A helical glutamate stands out on the target, a PIN domain-containing protein from Runella, because the starting nanobody's CDR2 and CDR3 loops converge on it. Every structure and outcome here is a model's prediction, untested by experiment.

Target: MGARYLIDTSGYSRYLDDRLSVESSEFMDSVLEDAPAMCFVVKIELRSFQGDVDREHTIADLVNSSRIIELTDDVIEKTIELRKKAKIKLPDAIIAATAIIHNLTLLSTNDSDFLKVPKLKYKSLNT

Starting nanobody: QVQLVESGGGLVQAGGSLRLSCAASGYTSSIRLMGWYRQAPGKERELVAGIFVRSGNTYYADSVKGRFTISRDNAKNTVYLQMNSLKPEDTAVYYCAASLNYRERFKYWGQGTQVTVSS

Numbering is sequential along each chain, not by an antibody scheme. That glutamate is the target's E33, within a largely helical, acidic site. Swaps always refer to the binder, and each variant is built on and compared with the running best, initially the starting nanobody.

What does F52→H/R54→H do in CDR2?

Result: It is predicted to be strongly deleterious and is dropped. F52 packs against the target's L32, E33 and S65, whereas H52 keeps only E33. H54 still touches that glutamate and adds a backbone hydrogen bond. Polar histidine may cover this patch less well than phenylalanine, though neither swap is isolated.

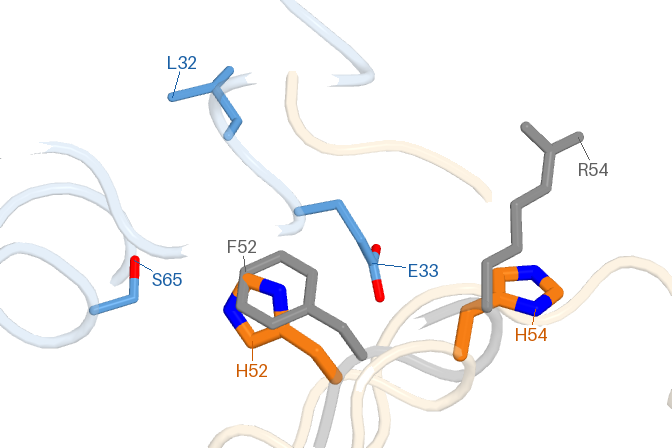
F52→H/R54→H beside target L32, E33 and S65, with old side chains gray, new ones orange and target residues blue. Dashes in these pictures mark polar contacts in a single prediction; some don't hold up in repeat predictions, and the text doesn't count them.

How does L33→I/E104→R/K107→R fare?

Result: It outperforms in silico and becomes the running best. In CDR3, E104 only grazes the target's T58, while R104 forms a salt bridge with its D54. Binder Y59 and R105 gain polar contacts with target D61. Positions 33 (CDR1) and 107 (CDR3) make no lasting contact before or after. Removing an acid from an acidic interface plausibly helps, but the swaps share the credit.

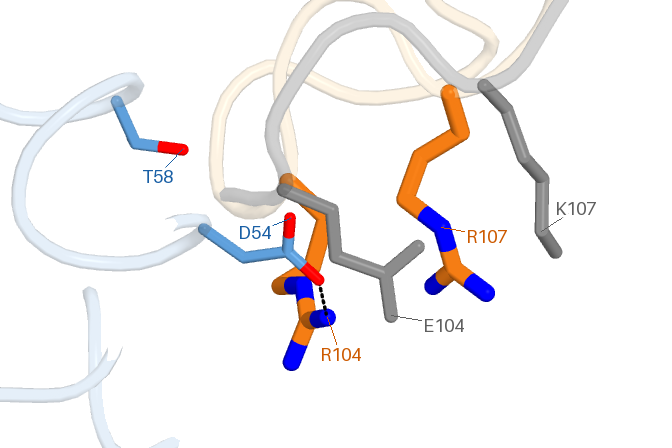
E104→R/K107→R with target D54 and T58.

What about S29→D in CDR1?

Result: The swap is predicted to be neutral and is not kept. Neither side chain engages the target, which may be why the added charge matters little, although binder N57 loses its hydrogen bond to target D34.

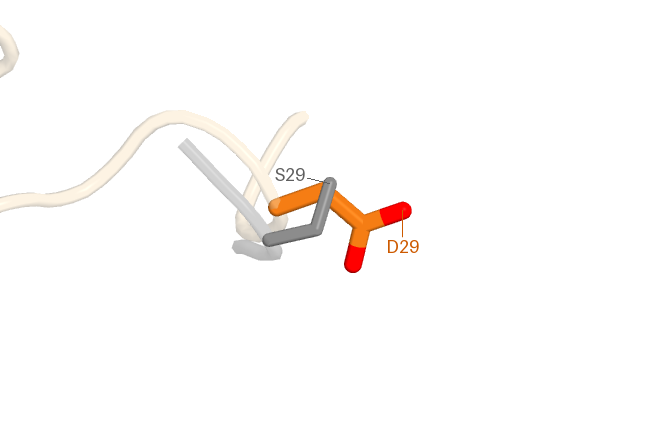
S29→D, with no target residue near enough to draw.

What follows from R54→F/F106→K?

Result: Predicted binding weakens sharply, and the running best stays. The nanobody adopts a different pose. R54 brushes the target's E33, whereas F54 lies against its S65. In CDR3, F106 rests on target D61, but K106 finds no steady partner despite its complementary charge.

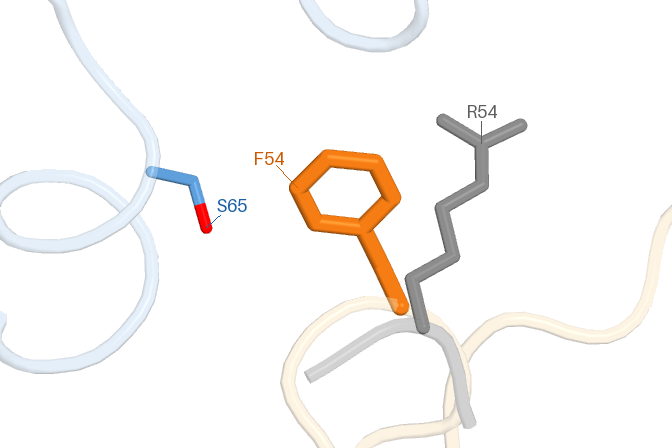
R54→F with target S65, the old binder laid onto the new pose.

How does R32→N/F52→H/R103→L compare?

Result: It underperforms badly in silico and is discarded. The model cannot place it reliably, so its contacts are unknown. Binder R32 in CDR1 has no stable contact to lose, but F52 covers target L32, E33 and S65, and R103 in CDR3 leans on target Y15. Losing those contacts, or two positive charges, could be responsible.

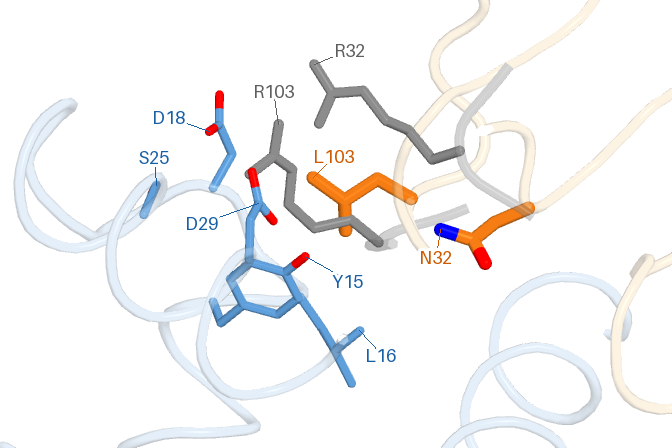
R103→L/R32→N with target Y15, L16, D18, S25 and D29.

And R32→H/F52→Y/Y59→K?

Result: This set is predicted to be highly deleterious and is set aside. No trustworthy pose emerges. Besides altering F52 and the noncontacting R32, it removes CDR2's Y59, which hydrogen-bonds to target D61 and packs against D61, N64 and S65. Lysine probably cannot replace that broad ring.

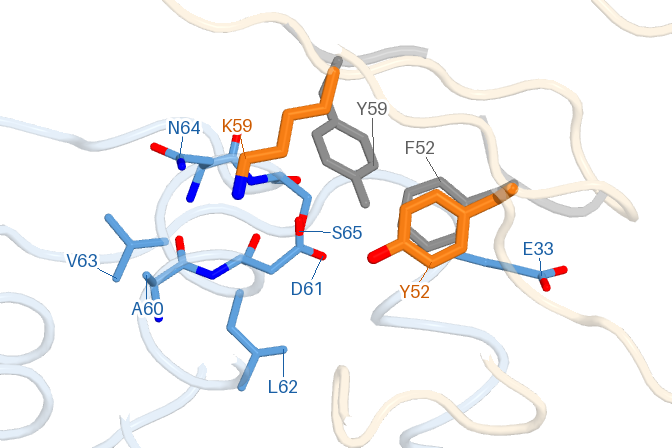
F52→Y/Y59→K laid onto the earlier pose, near target E33, D61, N64 and S65.

What happens with I33→L, which restores the original CDR1 residue?

Result: It is predicted to strengthen binding and becomes the running best. Binder I33 has no steady contact, while L33 just reaches target D61. Binder R54 gains a salt bridge to target E33, and framework R45 a backbone hydrogen bond to target H57, though N57 and R105 lose polar contacts. Leucine's shape may seat the loops better.

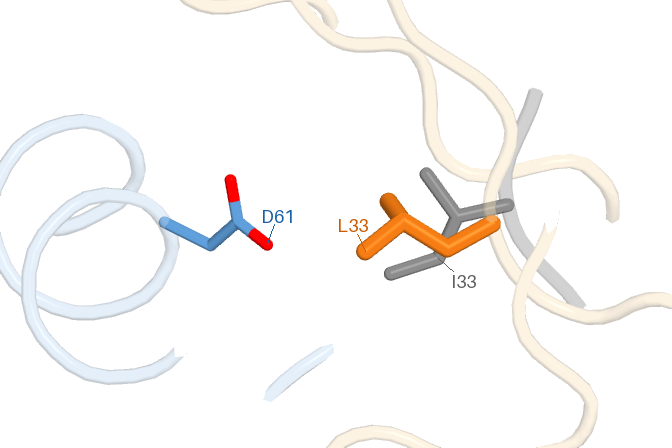
I33→L beside target D61.

What is the effect of S55→K/Y59→R in CDR2?

Result: The variant falls far behind in silico, has no dependable pose and is dropped. Small S55 hydrogen-bonds to the backbone of target E33, and Y59 lies over target D61, N64 and S65. Positive charge apparently cannot substitute for these close fits.

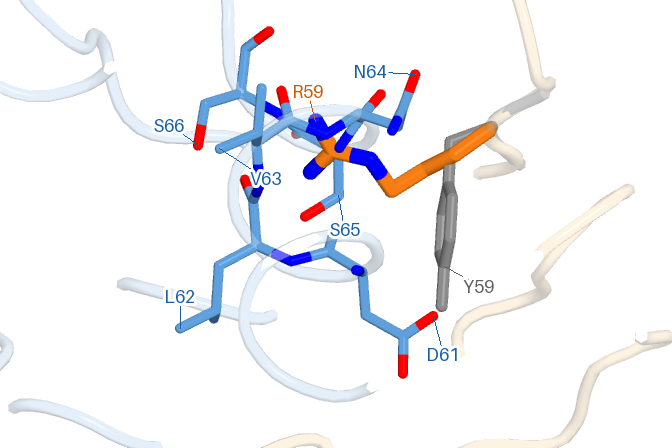
Y59→R laid onto the earlier pose, near target D61, N64 and S65.

Where does R54→A/R104→E/R107→K lead?

Result: It is predicted to weaken binding greatly and is not retained. R54's salt bridge to target E33 dwindles to a faint touch from alanine. R104 packs against target D54, while E104 merely skims T58. R107 now pairs with target D61, a bridge K107 does not make. Poorer charge complementarity is a likely cause.

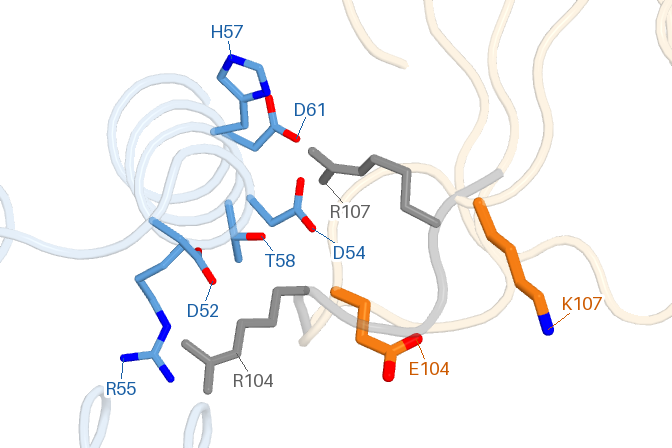
R104→E/R107→K with target D54, H57, T58 and D61.

How about R54→P/N57→A/R107→N?

Result: The prediction is strongly deleterious, so the running best stands. The pose is uncertain. The swaps remove the side chains bridging to target E33 and D61, along with N57, which hydrogen-bonds to the target E33 backbone. Proline may also distort CDR2.

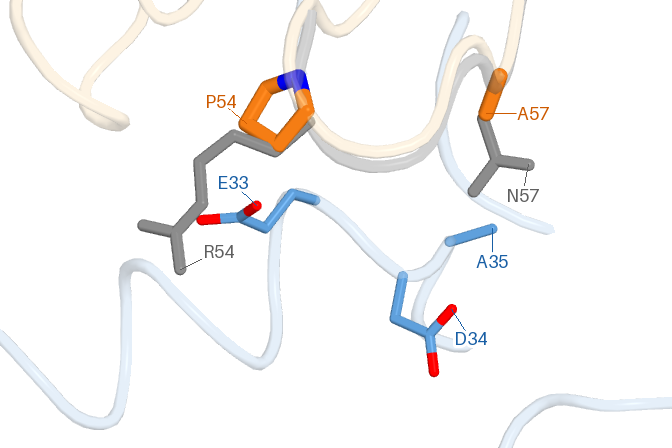
N57→A/R54→P laid onto the earlier pose, near target E33, D34 and A35.

What does F52→W/S55→D/R107→H bring?

Result: It underperforms by a wide margin in silico and is abandoned, with no credible pose. Tryptophan may crowd F52's place against target L32, aspartate puts negative charge where S55 meets target E33, and histidine is unlikely to keep R107's bridge to target D61.

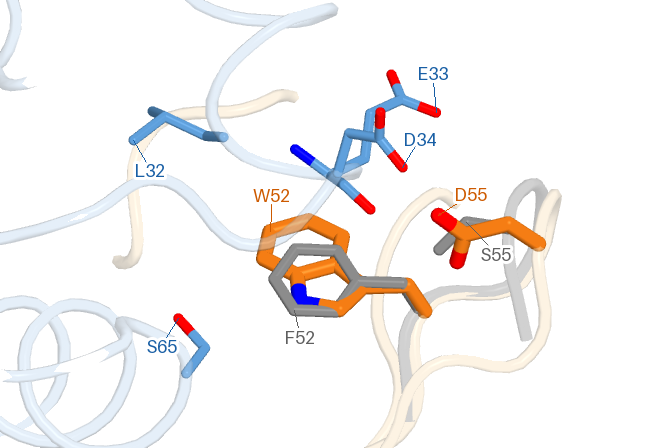
F52→W/S55→D laid onto the earlier pose, near target L32, E33, D34 and S65.

What changes with L33→K alone?

Result: Predicted binding is much weaker, and leucine stays. Lysine turns a light touch on target D61 into a salt bridge, but the pose shifts. Binder R104 gains a bridge to target D18, while Y37, R45 and F52 lose contacts with target D61, H57 and L32, respectively. The new ion pairs seem to cost more in fit than they return.

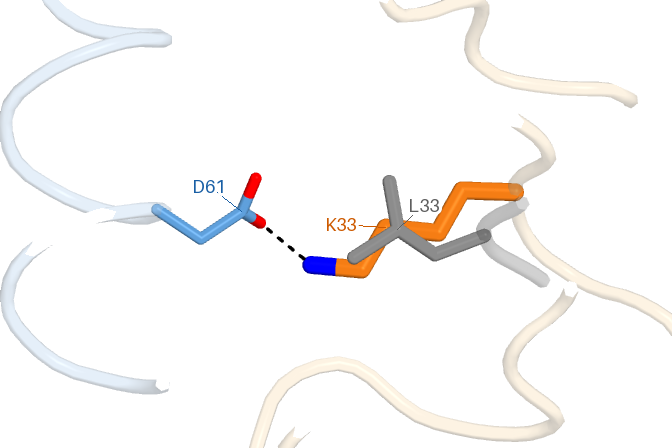
L33→K beside target D61.

How does S55→Y/R105→Y perform?

Result: It is predicted to be severely deleterious and is left behind. No reliable pose is found. Tyrosine may be too bulky where S55 meets the target E33 backbone, and in CDR3 it cannot reproduce R105's current salt bridge with target D18.

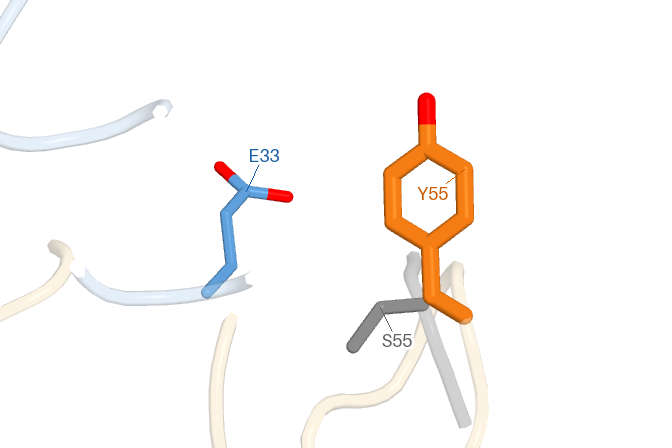
S55→Y laid onto the earlier pose, near target E33.

What comes of L33→V/F52→Y?

Result: The pair trails far behind in silico and is dropped. Shorter valine loses the touch on target D61. Y52 gains a hydrogen bond to target S65 but leaves target L32, and binder R54 loses its bridge to target E33. Hydrophobic packing may be worth more here than the added hydrogen bond.

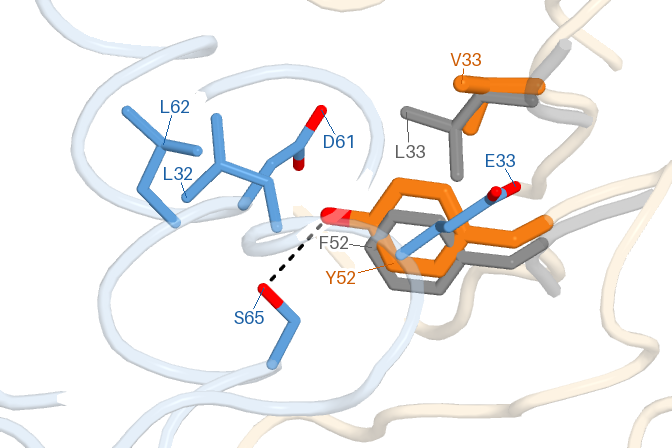
F52→Y/L33→V with target L32, E33, D61 and S65.

And S29→D/R104→G?

Result: This variant is predicted to be beneficial and becomes the running best. Binder position 29 remains out of contact. R104's packing on target D54 gives way to a glycine backbone hydrogen bond with target T58, and binder L33 settles against target D61. Since S29→D was neutral on an earlier background, glycine is the likelier contributor, perhaps by letting CDR3 approach more closely.

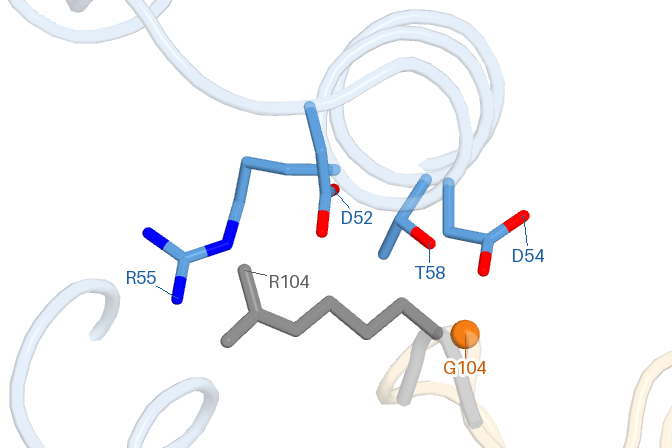
R104→G with target D52, D54, R55 and T58.

What does Y102→V/R103→D/G104→S do in CDR3?

Result: It underperforms in silico and is not kept. Y102 spans target Y15, D29, L32 and E33, hydrogen-bonding to the last, whereas valine reaches only D29 and L32. D103 still packs on target Y15 and L16 but forfeits arginine's bridge to D18. S104 adds hydrogen bonds to target T58 and D61, yet binder L33, F52 and R54 each lose packing. The new bonds apparently do not compensate.

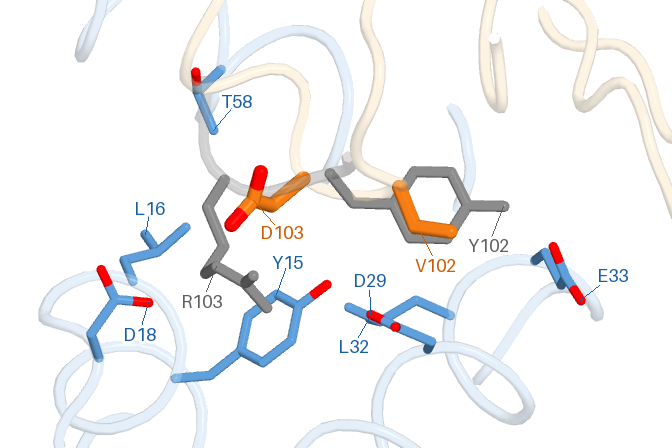
Y102→V/R103→D with target Y15, L16, D18, D29, L32 and E33.

The overall best carries S29→D/E104→G/K107→R relative to the start, which it far outperforms in silico, with a confidently modelled interface.

Final nanobody: QVQLVESGGGLVQAGGSLRLSCAASGYTDSIRLMGWYRQAPGKERELVAGIFVRSGNTYYADSVKGRFTISRDNAKNTVYLQMNSLKPEDTAVYYCAASLNYRGRFRYWGQGTQVTVSS

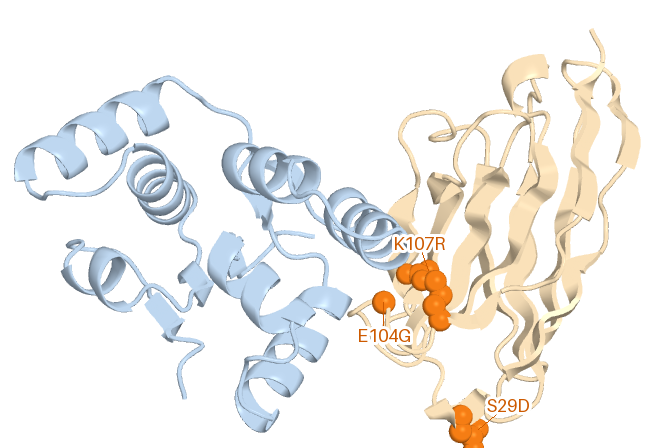
The final complex, target pale blue and binder pale orange, with side chains that differ from the start as orange spheres.

What does this target want from a binder? The predictions favor aromatic packing: F52 and Y102 around target L32 and E33, and Y59 over target D61, N64 and S65. They favor small, polar S55 and N57 against the target E33 backbone, with R54 alongside. CDR3 arginines meet the target's acids, R103 and R105 at D18 and R107 at D61, while glycine at binder position 104 offers its backbone to target T58. Leucine does best of the residues tried at binder position 33. Framework Y37, R45 and W109 rest on target H57, and L47 on target A60 and N64.

The predictions argue against replacing those aromatics, enlarging S55 or stripping several arginines at once, though most of this evidence comes from combined swaps. They also discourage adding a salt bridge, as with L33→K, at the expense of the surrounding fit.